Side-chain replacements in a minibinder against a YceI-like protein

The target is a lipid/polyisoprenoid-binding YceI-like domain-containing protein from Pseudomonadota.

Target sequence: MIRLLAILSLLSSSFAYGAELSVVQFDQSTIAFVSRQMNVPVEGDFKKFSAQINIDPSRPEAGRARIEIDLASIDAGSAEANDEIKGKTWFNTREFPKASFVSSTVKALGGGSFEAAGKMTLKGKTMETRAPFTLKQEKGVLILDGTFPLKRLDYGIGSGVWSDTSVVADEVLVKFHFVLK

Starting binder, the first reference: SLTPEEREAKVAKGVPIVRMLIFLYRLHRKKGDKENAEELLSKMKKNLSGHTEDEIREIFARL

Structure prediction before any mutation:
Amino acid sequence: MIRLLAILSLLSSSFAYGAELSVVQFDQSTIAFVSRQMNVPVEGDFKKFSAQINIDPSRPEAGRARIEIDLASIDAGSAEANDEIKGKTWFNTREFPKASFVSSTVKALGGGSFEAAGKMTLKGKTMETRAPFTLKQEKGVLILDGTFPLKRLDYGIGSGVWSDTSVVADEVLVKFHFVLK
Amino acid sequence: SLTPEEREAKVAKGVPIVRMLIFLYRLHRKKGDKENAEELLSKMKKNLSGHTEDEIREIFARL
């Protein structure tokens, strides 16, 4: 009698952890980058993106994500910089208006850290990409934070004079912060 | 001495670099990053010292 009640209580607790959080809070979520130009950091962000993130904090490895960025929404600190970055030698947003990441797997790294592996498409090129992130849950809110490098020249971003990595570094740090409810 | 084609390539390369240095200077000045702004002025002077006076004038005319 007593042993059966303890088992049922344990099973009830397990079901409470099975809720999926999937509603992205865009007003609290950001996608940013850091570029080093003449060895000084320049930070920018994208004002428009969509995100379909389905993750159950009790089973994060079953999670999946589809992120799409409106590249013309770039804010890099001035109208002149924004116009340059949207141009043919950089994003070429007229021909390639969107960047995307589509996850294939999520694995645990331990200590509340995970890695999303998937395909990044940028300027018409698709490459395998790994995005480490931390997962934090607070009272029905799930927070995903991550930073990963990408090599801009692998995607043909910044051609011509901009291919000189002493002028603009090849590595760009992508930073993301997603809030789910 | 440079051929006309080599000179044009040098000037054409200089235009976007100088334009970027001006942007970076204005950005860091606006943020109050006086040390980074001063470093960018130093990089501007070094970049321009690799050009003749006529090349510098032509670069600034194309900005």

Every structure and outcome here comes from computational prediction, not from an experiment.

1. What does L40V, in the binder's second helix, do? Result: Predicted binding is far stronger, and the mutant becomes the reference. Both leucine and valine touch target Val40, but binder Ile17 now reaches target Val167 and binder Met20 reaches target Gln37. The shorter side chain may let the binder settle closer.

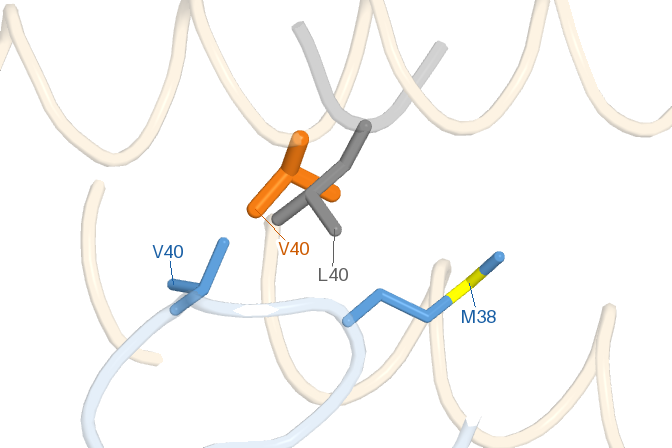
L40V, with the old side chain gray, the new one orange, and target Met38 and Val40 blue. Here and below, any dashes link polar atoms that lie close in one sampled model; the text follows the consensus of the predictions, so the two can differ.

2. How does H28Y, in the first helix, fare? Result: It ranks worse. Tyrosine keeps histidine's contact with target Val40 and its hydrogen bond to the target's Pro41 backbone. However, binder Leu27 loses target Val42 and binder Glu39 loses target Val40, suggesting that the larger ring disturbs nearby packing.

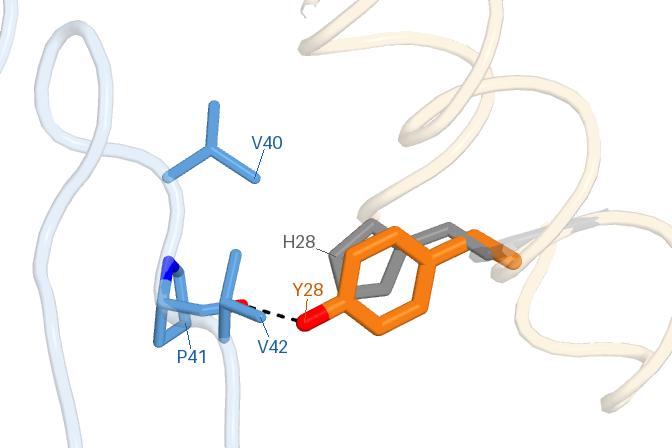
H28Y beside target Val40, Pro41 and Val42.

3. What follows from L27I, in the first helix? Result: The modelled interface improves, and the replacement is kept. Isoleucine holds target Val42 and adds Gly77 in a target loop, so its branching may fit better here. Binder Leu24 gains target Val40 and Val42, binder Phe23 trades target Ser78 and Ala81 for Glu80, and binder His28 leaves target Val40.

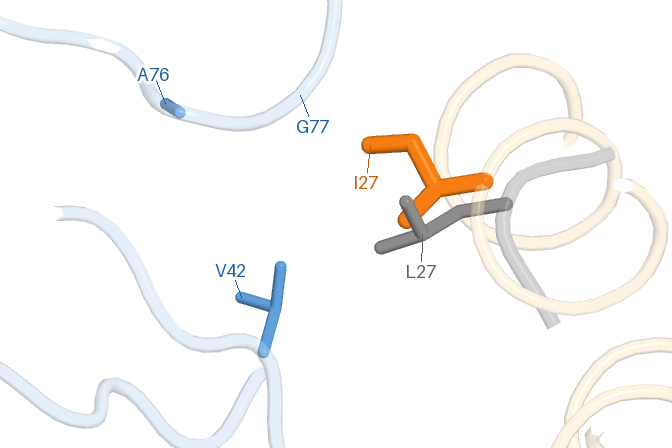
L27I with target Val42, Ala76 and Gly77.

4. What is the effect of L24K, in the first helix? Result: It is expected to hurt greatly. Leucine rests on Val40 and Val42 of a target strand, whereas the mutant cannot be placed reliably. Burying a charge against these valines is a likely cost.

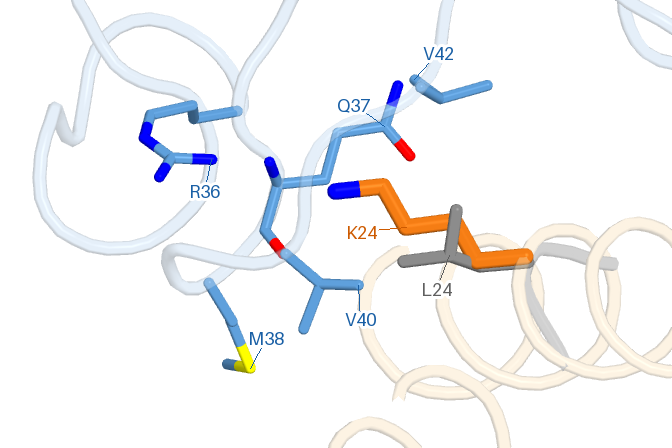
L24K laid onto the earlier design's pose, with target Arg36, Gln37, Met38, Val40 and Val42.

5. How do N36T and K43Q, both in the second helix, fare together? Result: The mutant ranks far worse. Binder Asn36 lies against target Val40 and Pro41, while threonine only grazes that valine. Glutamine still touches target Met38 but lacks lysine's hydrogen bond to its backbone. Contacts also shift elsewhere, and neither replacement can be blamed alone.

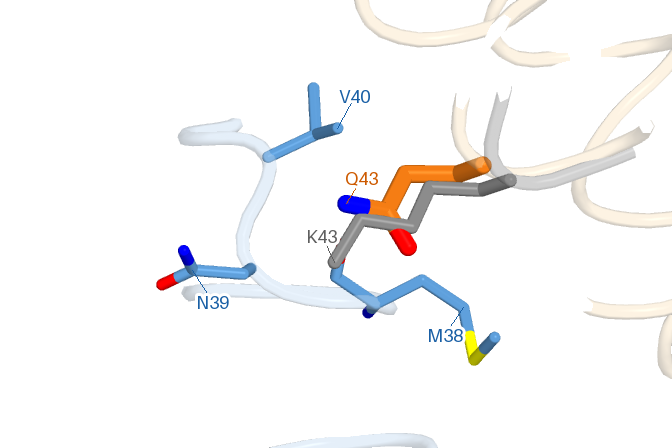
K43Q near target Met38, Asn39 and Val40.

6. What happens with P16D, in the first helix? Result: Predicted binding is far weaker. Proline sits against Val161 and Trp162 of a target helix. The mutant yields no dependable arrangement of the complex, so contacts cannot establish the cause.

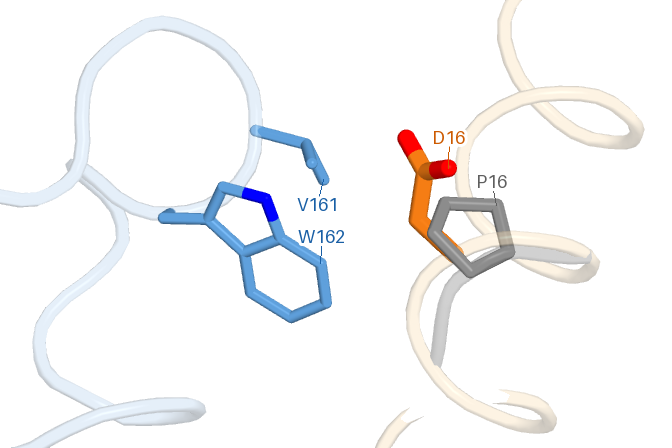
P16D beside target Val161 and Trp162.

7. How does H28M compare with the reference? Result: It underperforms in silico. Methionine's side chain cannot donate histidine's hydrogen bond to the target's Pro41 backbone, and it only brushes target Val40, Pro41 and Val42. Binder Leu24, Ile27 and Asn36 also lose packing along that strand, which histidine may help to align.

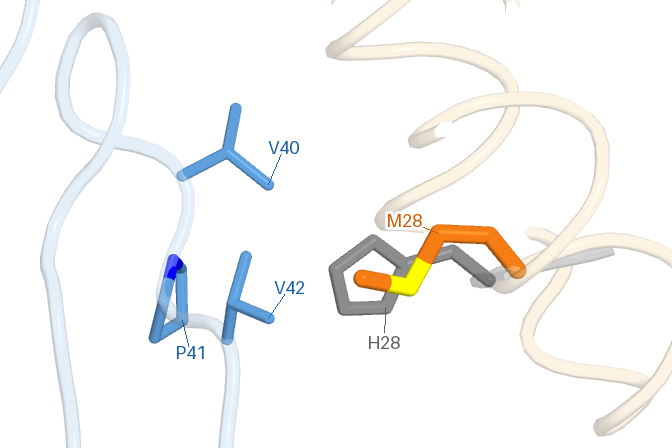
H28M with target Val40, Pro41 and Val42.

8. What does L24F do? Result: The modelled interface deteriorates sharply. Leucine's fit on target Val40 and Val42 gives way to an uncertain placement of the binder. Phenylalanine is also hydrophobic, so size and shape probably matter here too.

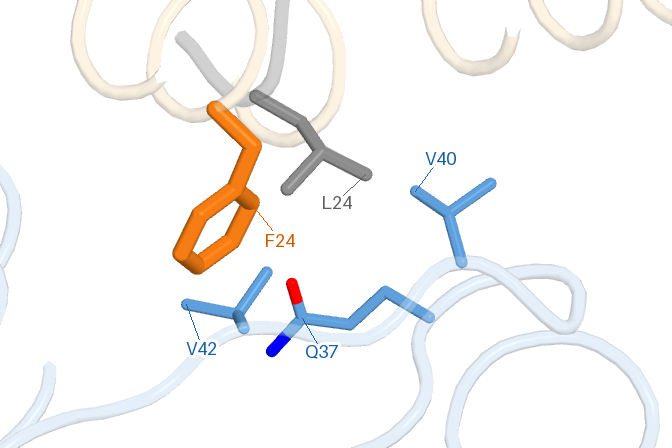
L24F near target Gln37, Val40 and Val42.

9. What follows from N47Y, in the second helix? Result: The mutant ranks better and becomes the reference. Asparagine hardly reaches target Met38, whereas tyrosine lies against it. Aromatic rings often pair well with methionine, which plausibly explains the gain.

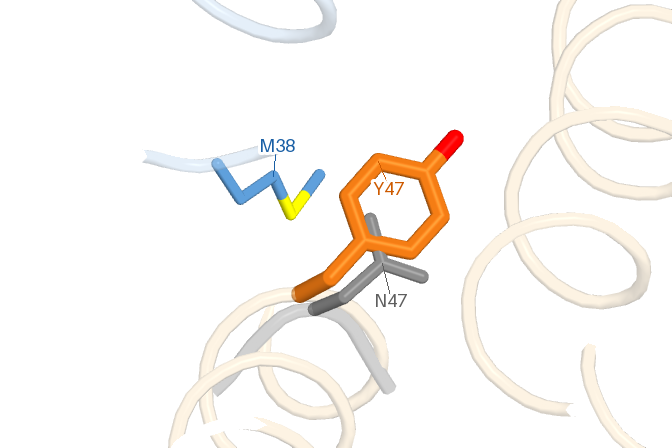
N47Y beside target Met38.

10. How does V40A in the binder fare? Result: It ranks about the same, so valine stays. Alanine scarcely meets target Val40, but binder Ile17 and Met20 gain contact with target Met38. These and other small gains and losses may cancel out.

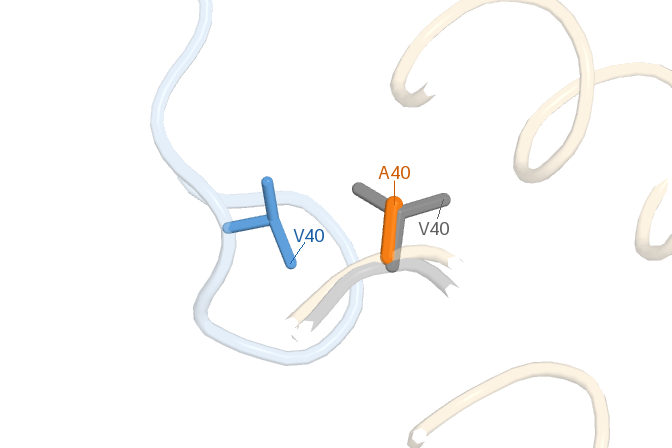
Binder replacement V40A opposite target Val40.

11. What happens when P16S accompanies L24P? Result: The pair is expected to hurt greatly. The binder shifts: its Ser16 hydrogen-bonds to target Glu84 instead of touching Val161 and Trp162, and its Pro24 meets target Met38 and Val40 but not Val42. Binder Lys13 loses its salt bridge to target Asp164, and binder Ile17 and Met20 leave target Val167. A mid-helix proline may distort the backbone, though its share of the effect is unknown.

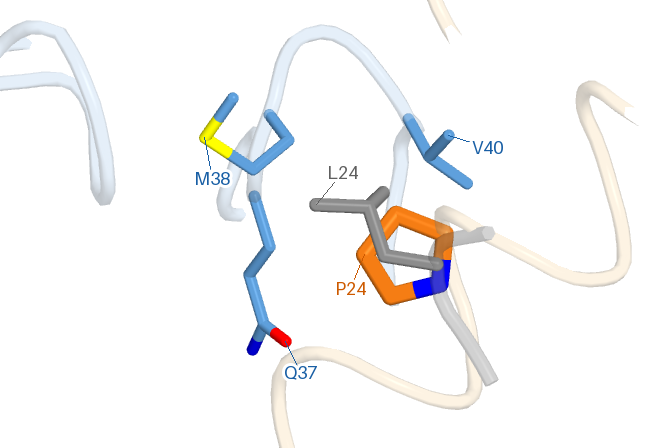
L24P, with the old binder laid onto the new pose, near target Gln37, Met38 and Val40.

12. What happens when F23I, in the first helix, accompanies K43V? Result: The mutant outperforms the reference in silico, and both replacements are kept. Isoleucine retains target Glu80 and adds Ala81 in the same helix, while binder Ile27 gains target Ser78. Valine stays on target Met38 without lysine's backbone hydrogen bond, so that bond appears dispensable here. The credit belongs to the pair.

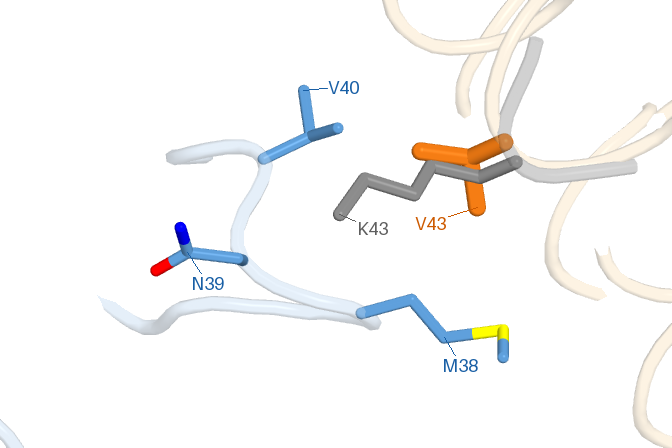
K43V with target Met38, Asn39 and Val40.

13. What is the effect of V40M in the binder? Result: Predicted binding is much weaker. Methionine still touches target Val40, but binder Leu24 loses that residue and binder Ile27 loses target Val42. The longer side chain may prop the first helix away from the strand.

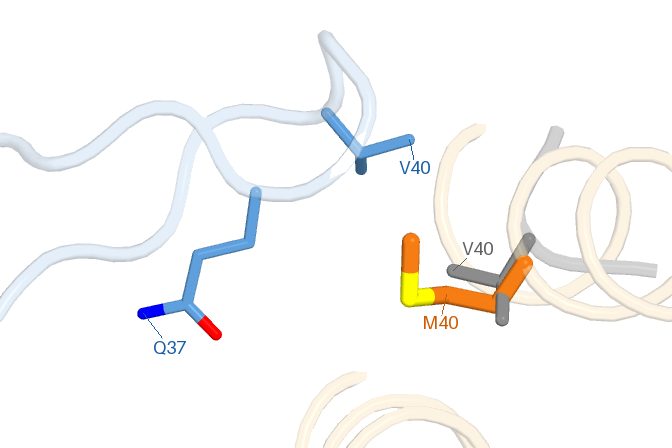
Binder replacement V40M near target Gln37 and Val40.

14. How does I23M compare with the reference? Result: Predicted binding is essentially unchanged, and isoleucine stays. Methionine covers the same target residues, Glu80 and Ala81, although binder Ile27 loses target Val42 and Ser78. The site seems to accept either nonpolar shape.

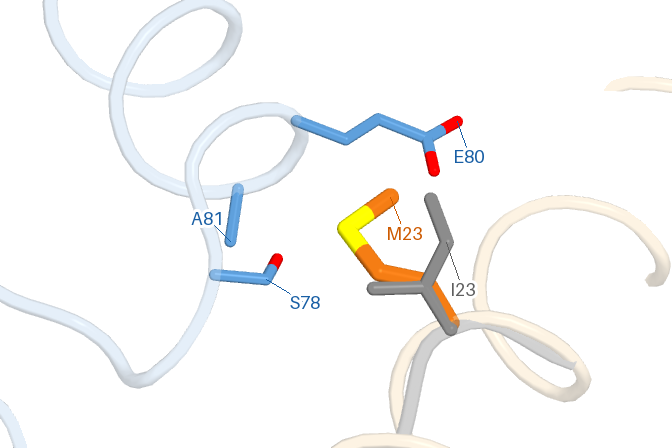
I23M beside target Ser78, Glu80 and Ala81.

15. What does P16D do in the present reference? Result: It ranks about the same, and proline stays. Aspartate touches target Val161 and Trp162 just as proline does. Unlike mutant 6, this one carries N47Y, F23I and K43V, which may secure the interface enough to tolerate it. A replacement's effect can depend on the rest of the sequence.

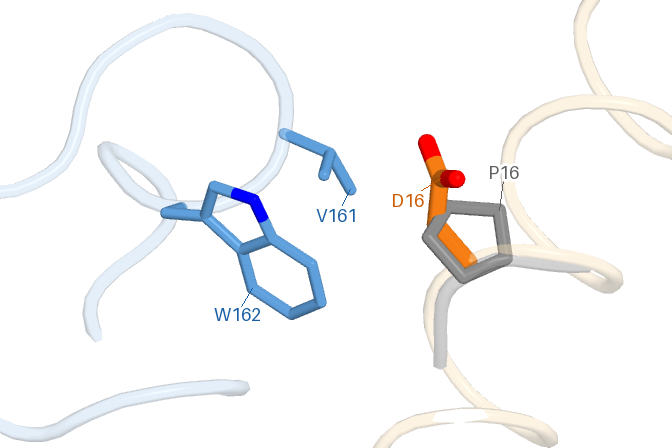
P16D with target Val161 and Trp162.

16. How do P16V and M20T, both in the first helix, fare together? Result: The modelled interface deteriorates severely. Valine preserves proline's contacts. Binder Met20 spans target Gln37, Met38, Trp162 and Val167, whereas threonine reaches only Trp162, and binder Ile17 also loses target Val161. Losing methionine's reach is the likelier cause, although M20T is not tested alone.

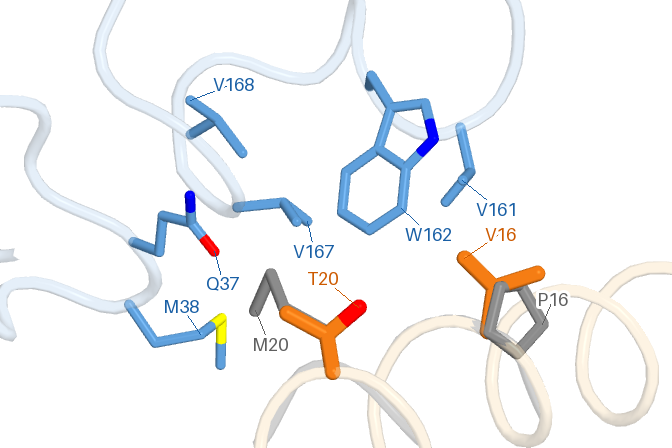
M20T and P16V among target Gln37, Met38, Val161, Trp162, Val167 and Val168.

17. What follows from V40L, which restores the binder's starting residue? Result: The mutant underperforms in silico. Leucine keeps contact with target Val40, but binder Leu24 and Ile27 lose target Val40 and Val42, respectively. This repeats methionine's pattern and again suggests limited room.

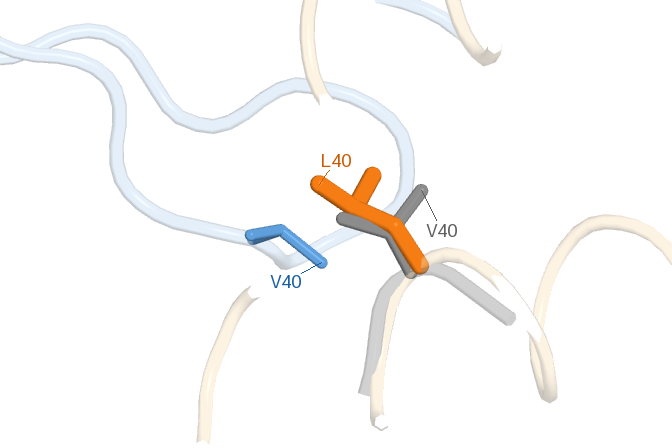
Binder replacement V40L opposite target Val40.

18. What does K13Y, in the first helix, do? Result: It is expected to make little difference, and lysine stays. Tyrosine keeps the contact with target Val161 and exchanges the salt bridge to target Asp164 for a hydrogen bond, which may be an adequate substitute. Binder Ile27 loses target Ser78.

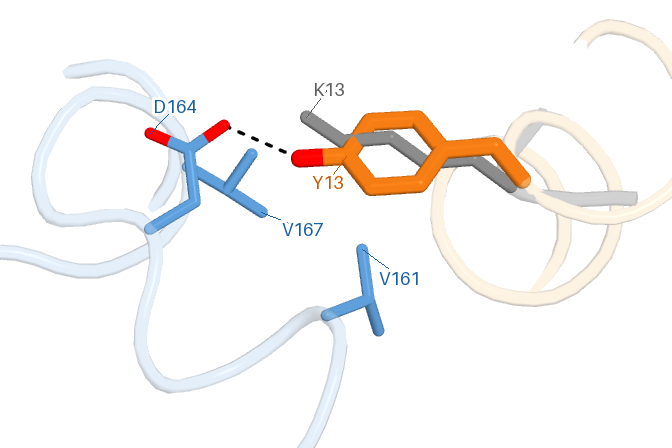
K13Y near target Val161, Asp164 and Val167.

The best design overall is mutant 12, which carries F23I, L27I, L40V, K43V and N47Y. It ranks far better than the start, and its interface is predicted with confidence.

Final sequence: SLTPEEREAKVAKGVPIVRMLIILYRIHRKKGDKENAEEVLSVMKKYLSGHTEDEIREIFARL

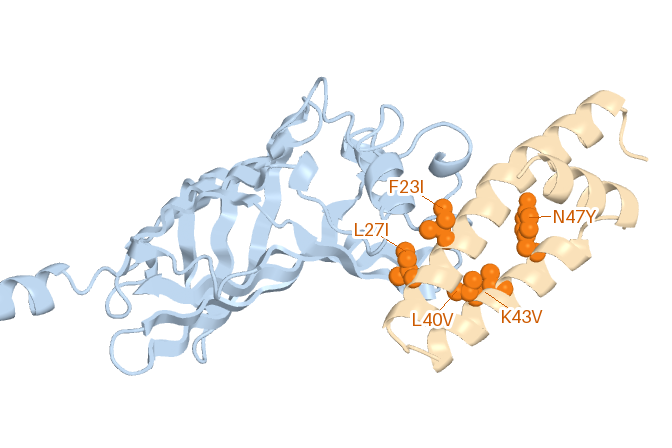
The final complex, with the target pale blue, the binder pale orange and side chains that differ from the start as orange spheres.

The predictions favor a largely nonpolar binder face fitted closely to the target's Val40, Pro41 and Val42. Against this strand they prefer binder Leu24, Ile27 and a hydrogen-bonding His28, supported by Asn36 and Glu39, with a small valine or alanine at binder position 40. Target Met38 is covered by binder Leu21, Val43 and the aromatic Tyr47, while isoleucine or methionine at binder position 23 suits target Glu80 and Ala81.

The binder's long Met20 links target Met38 to Trp162 and Val167, with binder Pro16 and Ile17 resting on target Val161. At binder position 13, either lysine or tyrosine supplies a polar partner for target Asp164.

Within the binder, the predictions disfavor lysine or phenylalanine at 24, tyrosine or methionine at 28, and leucine or methionine at 40. They also disfavor the pairs N36T with K43Q, P16S with L24P, and P16V with M20T. Aspartate at 16 is a risk, tolerated only once other parts of the modelled interface have improved.